Student: What chemical problem does this site on a bacterial type II toxin-antitoxin VapC family toxin pose for a 70-residue minibinder?

The target is: MNRFVLDCSLTMSWCFEDEKSPEGDSVLDGLIQEEREGIVPSLWRLEVVNVLNVAERRGRISTARSLLFLDFLVELPIIVDETPQDFKDILLLSKTYNLSAYDAAYLDLAARSQIPLATLDKKLKVAANDASVPLVNF

The starting binder is: MSLRERYAAEVRRFLRRLRRKGVSSSSSAFKIAEKILAFFSQSPDVISDDDLEYGLAFLEDNLGFYAERL

Backbone model:
Amino acid sequence: MNRFVLDCSLTMSWCFEDEKSPEGDSVLDGLIQEEREGIVPSLWRLEVVNVLNVAERRGRISTARSLLFLDFLVELPIIVDETPQDFKDILLLSKTYNLSAYDAAYLDLAARSQIPLATLDKKLKVAANDASVPLVNF
Amino acid sequence: MSLRERYAAEVRRFLRRLRRKGVSSSSSAFKIAEKILAFFSQSPDVISDDDLEYGLAFLEDNLGFYAERL
């Protein structure tokens, strides 16, 4: 199974028509065909919900559609890594690579697991290269 | 035929195509299509016609290439 760390930015590109991208579609295709397996930190679920909450408040999506999207995510081969992350390690990565704590958590997981990272966030892509963490090839 | 009945029929045709091609009922694609079918079955008090359009577009955008290969 081809494993990779999946971040929220790429995940949410599947939810909104105007955020559709070839990179996001390629990752989704591999997940739907069960050729790839996504690994996410526990905070990913909270980030996804938070994006949906903000989008609902702005009238971008209805609650019914948010629930459909969550039902969709549940059926993909995405595994939550429940291993606690050392928050001192997260702080160091945040400072070294100028990342939010959330982005640093994805980088930390990819580095510790020795698997590539899939993201649409340019700052996180730069950080992954600087940290010698491979990016999923697009 | 109502909008939701037409859209449910499209999802059922997709599911039948998956079965004919030997796609497992435990696969991600099959389960996602079943969730979309259940979405169309909800009361008009819960989902609007715009939500139905979203659901069909969602199927086409996220499963359409898979359906084309079948």

Tutor: A binder has to cover a hydrophobic patch, including target L68, F69 and F72, while accommodating the charges around it: acidic E34, D71 and E75, and basic R65. All structures and outcomes here are computed from a structural model, so they are plausible but untested.

Student: Binder D51, in helix 3, forms a hydrogen bond with target S62 and a salt bridge with target R65. What does D51V do?

Tutor: It scores far below the start, and the binder cannot be placed reliably. Valine can make neither interaction, which probably explains the loss.

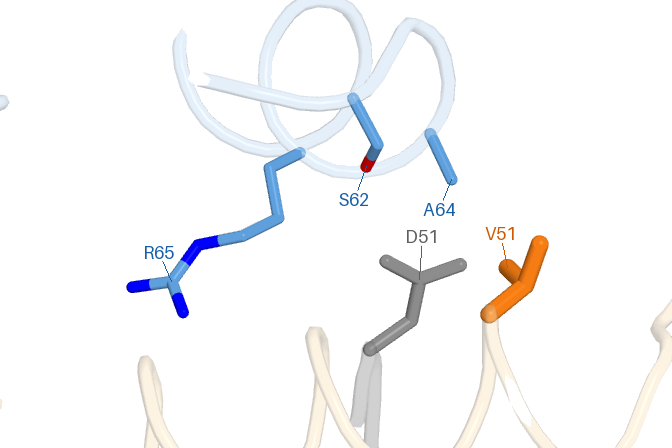
Binder D51V is shown with the old side chain in gray, the new one in orange, and target S62, A64 and R65 in blue. Throughout, dashed lines are the polar contacts of just the one model drawn; a bond that most other predictions lack is treated as absent in the text.

Student: What about S27K with K35F? Binder loop residue S27 grazes target E34, while K35 in helix 2 forms salt bridges with target D71 and E75.

Tutor: The calculation strongly disfavors the pair and gives no dependable binding mode. Removing a positive charge beside those acids is a plausible cause, but neither mutation is isolated.

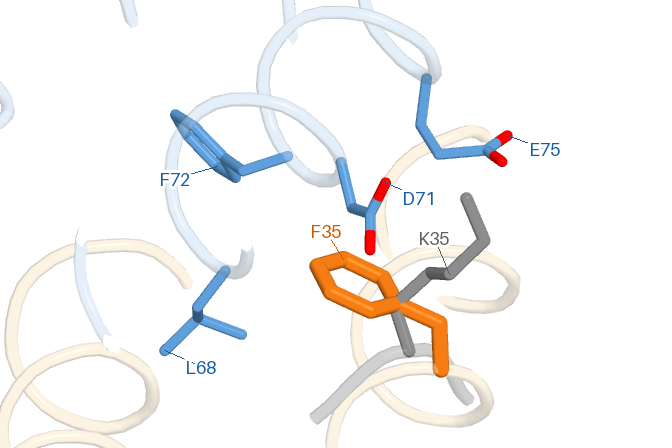
Binder K35F is shown with target L68, D71, F72 and E75.

Student: Binder I32, in helix 2, rests against target F72 and E75. Suppose I32E comes with D51Q, at the contact with target S62 and R65?

Tutor: That variant is far inferior by the score, and its placement is uncertain. Glutamate may repel target E75, and glutamine lacks the charge to pair with target R65.

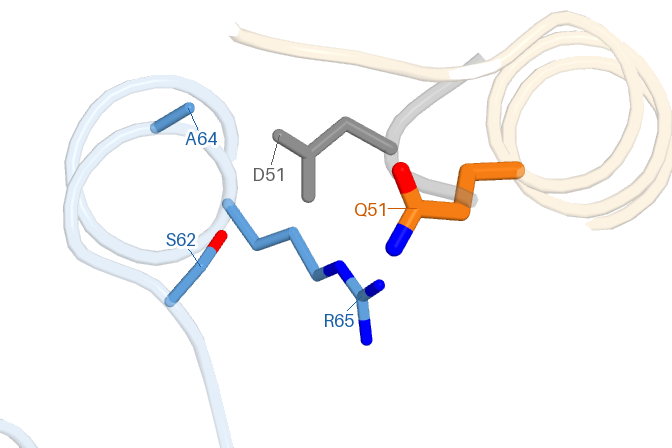
Binder D51Q is laid onto the earlier design's pose beside target S62, A64 and R65.

Student: And S27P alone, where the binder's loop brushes target E34?

Tutor: It is expected to reduce affinity greatly. Proline could constrain the loop, though there is no reliable pose to confirm that.

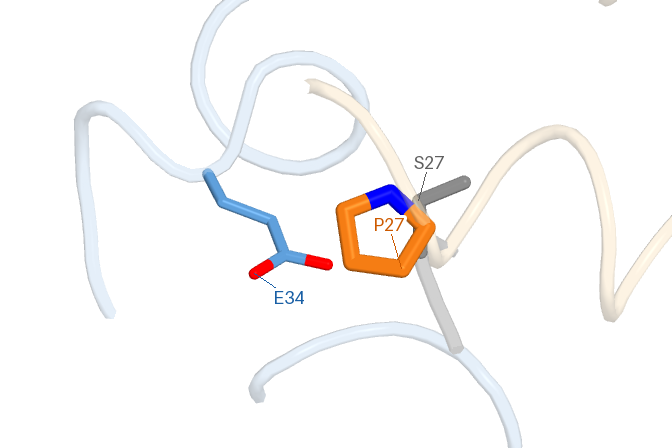
Binder S27P is shown beside target E34.

Student: How does binder I32Y fare in the spot against target F72 and E75?

Tutor: It scores far below the start, with no trustworthy arrangement of the complex. Tyrosine may be too bulky for the space isoleucine fills.

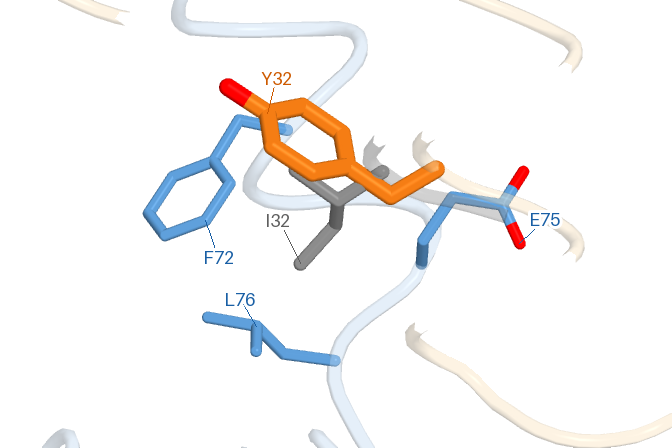
Binder I32Y is shown with target F72, E75 and L76.

Student: Binder Y54, in helix 3, lies against target R65 and L68 and hydrogen-bonds to the backbone of target C15. What happens with Y54K?

Tutor: It is heavily disfavored by the calculation, and the binding mode is unresolved. Lysine gives up the ring and may bring an unwelcome positive charge near target R65.

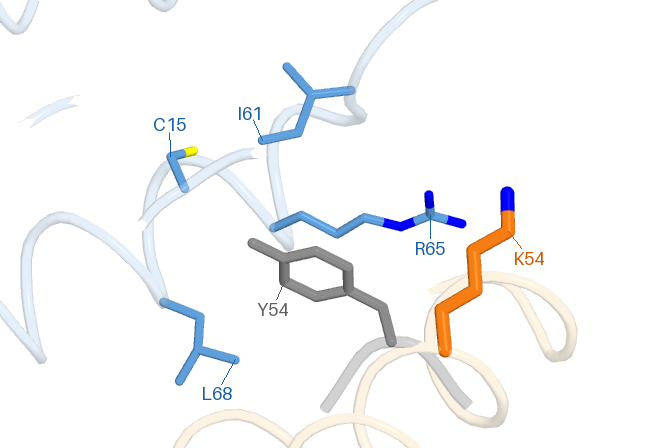
Binder Y54K is laid onto the earlier design's pose among target C15, I61, R65 and L68.

Student: What if the binder takes both I32F, beside target F72 and E75, and Y54F, beside target C15, R65 and L68?

Tutor: The pair is expected to reduce affinity sharply, and no pose is convincing. Crowding at binder position 32 or loss of the tyrosine hydroxyl could be responsible.

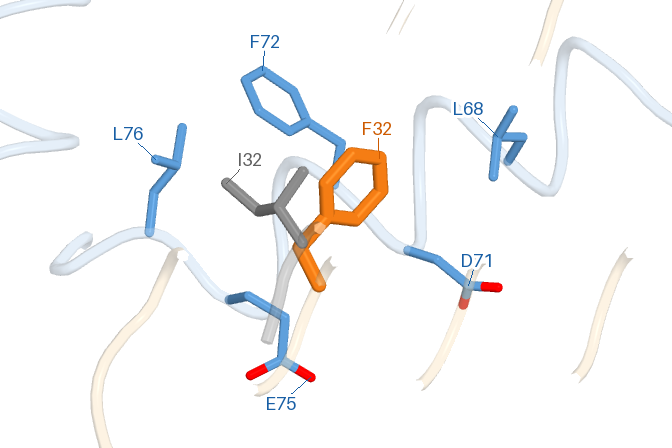
Binder I32F is shown with target L68, D71, F72, E75 and L76.

Student: Binder S28, in helix 2, makes backbone-mediated hydrogen bonds with target E34 and E75. How about S28M with K35N, which replaces the lysine bridging target D71 and E75?

Tutor: This variant scores below the start, which remains the best design so far. Methionine touches target I32, E34, E75, L76 and P77 without those hydrogen bonds, and asparagine merely rests on target D71. The added packing probably fails to repay the lost polar interactions.

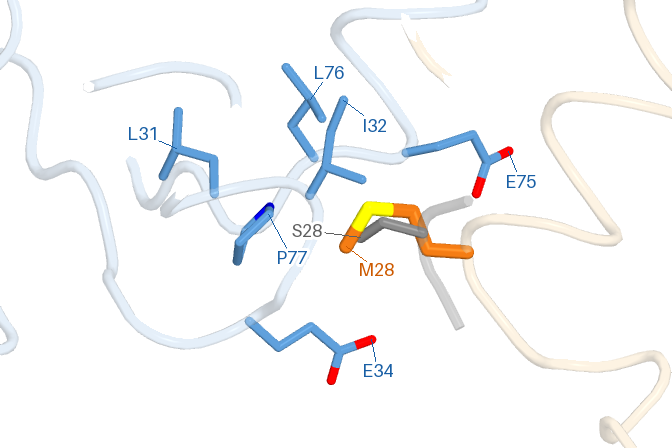
Binder S28M is shown with target I32, E34, E75, L76 and P77.

Student: Binder A29, in helix 2, lightly contacts target I32. What of A29G with D51A, at the contact with target S62 and R65?

Tutor: It is far inferior by the score, with no reliable placement. Glycine may loosen the helix, and alanine cannot form the salt bridge; either could matter.

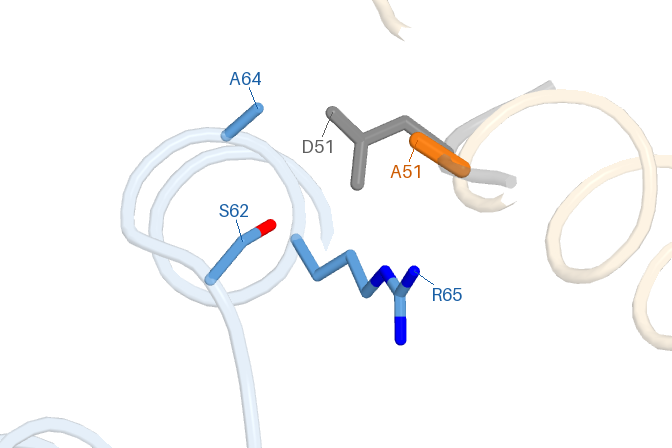
Binder D51A is laid onto the earlier design's pose near target S62, A64 and R65.

Student: In binder helix 3, F58 sits against target F69 and F72, while R69 pairs with target D29 and hydrogen-bonds to target Q33. What do F58Y and R69F do together?

Tutor: They score far below the start, leaving the pose in doubt. The cost may come from a hydroxyl on the hydrophobic patch, the loss of arginine's polar contacts, or both.

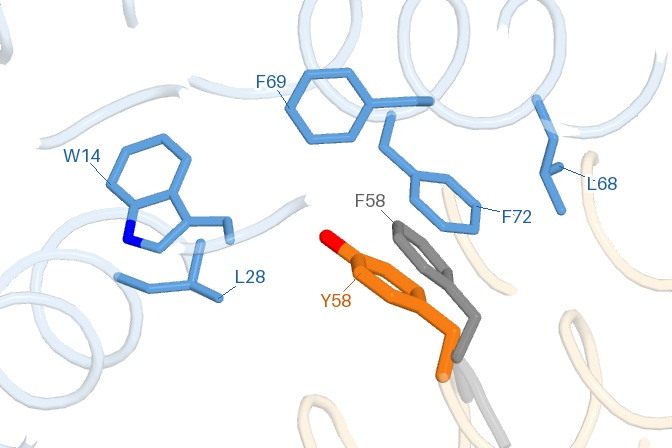
Binder F58Y is shown with target W14, L28, L68, F69 and F72.

Student: Binder K31, in helix 2, leans on target E75, and binder F65, in helix 3, on target D29. What about K31R with F65K?

Tutor: The variant is far superior by the score and becomes the best design so far. Binder R31 adds a salt bridge to target E75, binder K65 skims target D25 and D29, and binder F58 gains contact with target L68. Both new residues plausibly suit their acidic surroundings, so the credit cannot be divided.

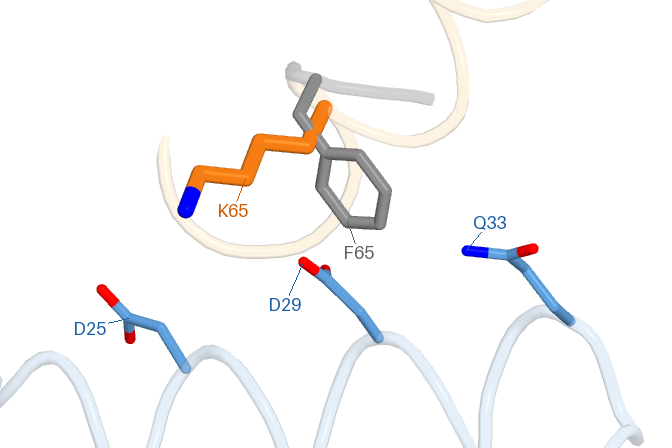
Binder F65K is shown with target D25, D29 and Q33.

Student: With those carried forward, what does S28R do to the serine bonded to target E34 and E75?

Tutor: The calculation strongly disfavors it. Arginine forms a salt bridge with target E34 and reaches target L76 and P77, but the salt bridges to target D71 and D29 disappear, as does binder F58's contact with target L68. The larger side chain may shift the interface.

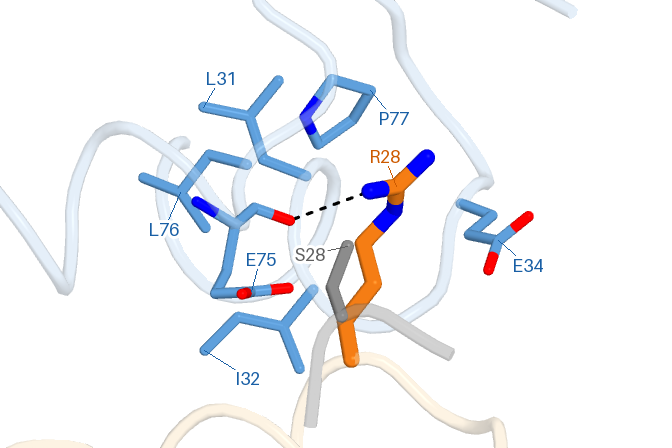
Binder S28R is shown with target E34, E75, L76 and P77.

Student: Binder N62, in helix 3, touches target L28 and F72. How does N62R compare?

Tutor: It is expected to enhance affinity, and it is kept. Arginine stays against target F72 and hydrogen-bonds to the backbone of target W14, so its reach probably helps. Binder K65 also gains a salt bridge with target D29, although binder Y54 loses its bond to target C15.

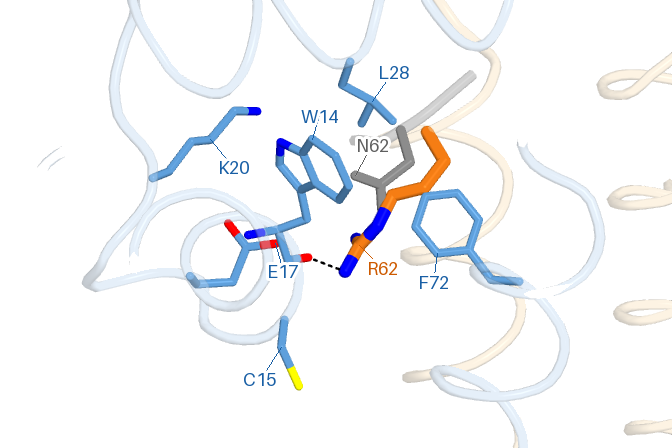
Binder N62R is shown with target W14, C15, L28 and F72.

Student: Binder I36, in helix 2, only just reaches target L68. What does I36V change?

Tutor: It scores above the best design so far and takes its place. Valine's contact with target L68 is still marginal, while binder D50 and D51 lose hydrogen bonds to target R65 and S62, respectively. The contacts do not explain this gain.

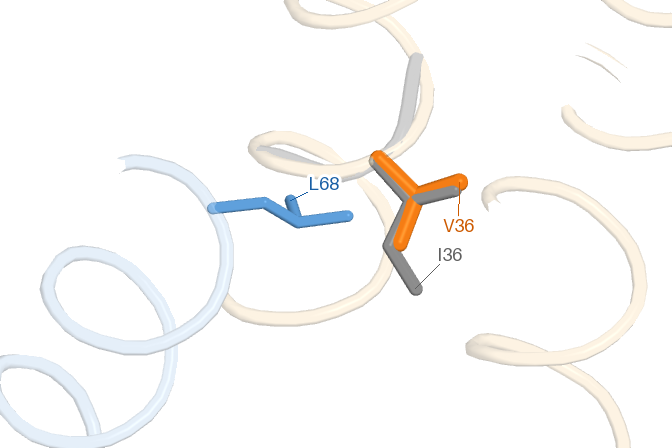
Binder I36V is shown beside target L68.

Student: Binder loop residue S26 has no lasting target contact, and binder F58 now covers target L68, F69 and F72. What about S26T with F58L?

Tutor: That pair is inferior by the score. Threonine also finds no steady partner, and leucine loses target F69. Hydrogen bonds gained elsewhere apparently do not compensate.

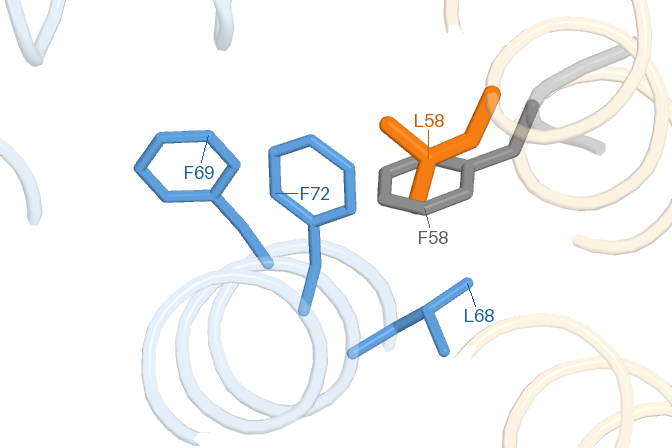
Binder F58L is shown with target L68, F69 and F72.

Student: And F58L alone, on that same patch?

Tutor: It too scores below the best design so far. Leucine again keeps target L68 and F72 but misses F69, and binder R62 leaves target F72. This isolates a cost of F58L and suggests that the patch needs the broader ring.

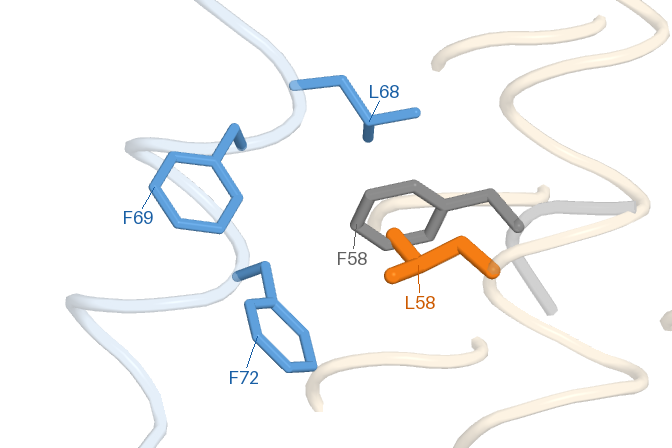
Binder F58L is shown against target L68, F69 and F72.

Student: Binder S27 still grazes target E34. What does S27P do in the current background?

Tutor: It is expected to reduce affinity greatly. Proline settles against target E34, and neighboring residues gain polar contacts there, but binder F58 loses target F69. A stiffer loop may improve the edge at the center's expense.

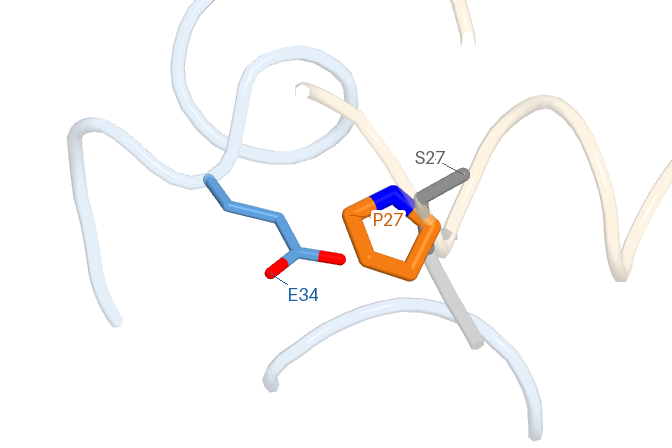
Binder S27P is shown next to target E34.

Student: And S28R in this background, where the serine still bonds to target E34 and E75?

Tutor: It is far inferior by the score. Arginine reaches target L76 and P77 and keeps the bond to the target E75 backbone, but the backbone hydrogen bond with target E34 is gone. As with methionine, a long side chain seems to disturb the geometry that serine allows.

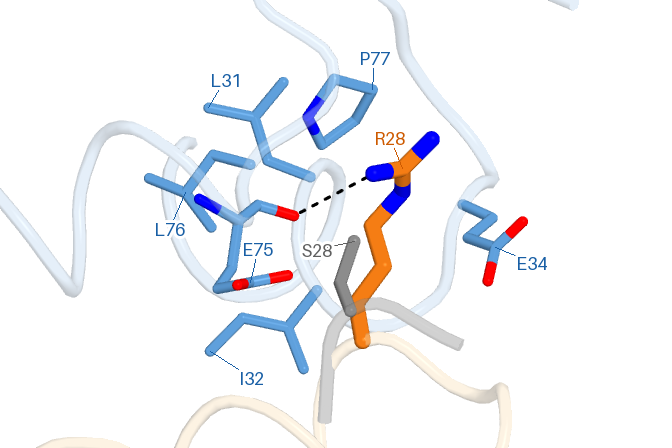
Binder S28R is shown among target E34, E75, L76 and P77.

Student: What does F58Y do alone, at the ring covering target L68, F69 and F72?

Tutor: The calculation disfavors it by a wide margin. Tyrosine retains only target F72, and binder R62 loses its contact with that residue. Despite new polar contacts elsewhere, the hydroxyl probably fits this nonpolar surface poorly.

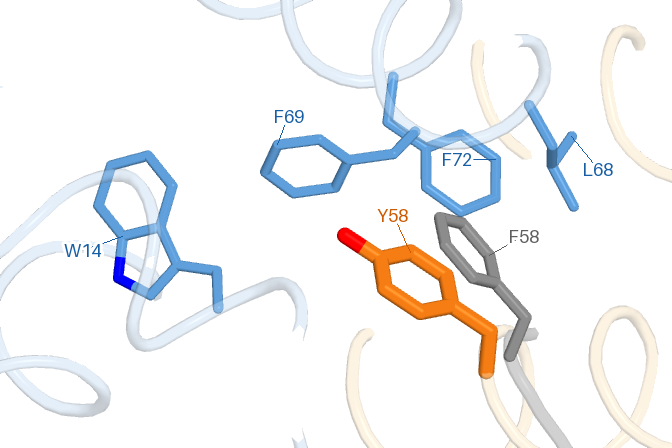
Binder F58Y is shown with target W14, L68, F69 and F72.

Student: Which design is best overall?

Tutor: It carries K31R, I36V, N62R and F65K, scores far above the start, and has a confidently predicted interface.

Its sequence is: MSLRERYAAEVRRFLRRLRRKGVSSSSSAFRIAEKVLAFFSQSPDVISDDDLEYGLAFLEDRLGKYAERL

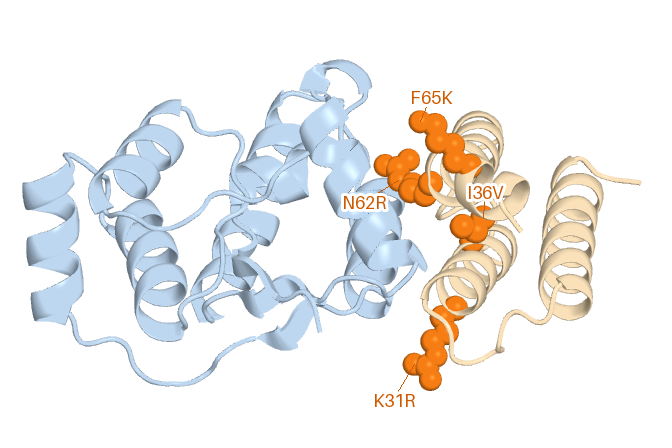
The whole final complex is shown with the target in pale blue, the binder in pale orange, and side chains that differ from the start as orange spheres.

Student: So what does this target want from a binder?

Tutor: The predictions favor a closely fitted hydrophobic center. Binder F58 covers target L68, F69 and F72, where neither leucine nor tyrosine does as well. Binder I32 is preferred to tyrosine beside target F72, and binder Y54 to lysine beside target R65 and L68. Binder F39, L63 and Y66 add packing, though no variant tests them.

Around that center, the predictions favor complementary charges: binder R31 and K35 facing target E75, with K35 also reaching target D71, and binder D51 facing target R65. They also favor arginine at binder position 62, reaching the backbone of target W14. Binder K65 is supported only together with R31, and valine is favored at position 36 for no clear reason.

Binder positions 27 and 28 do best as serines among the variants tried. The predictions argue against proline in that loop, long side chains at position 28, removal of the acid at position 51, and new contacts at the edge that cost coverage of the hydrophobic patch.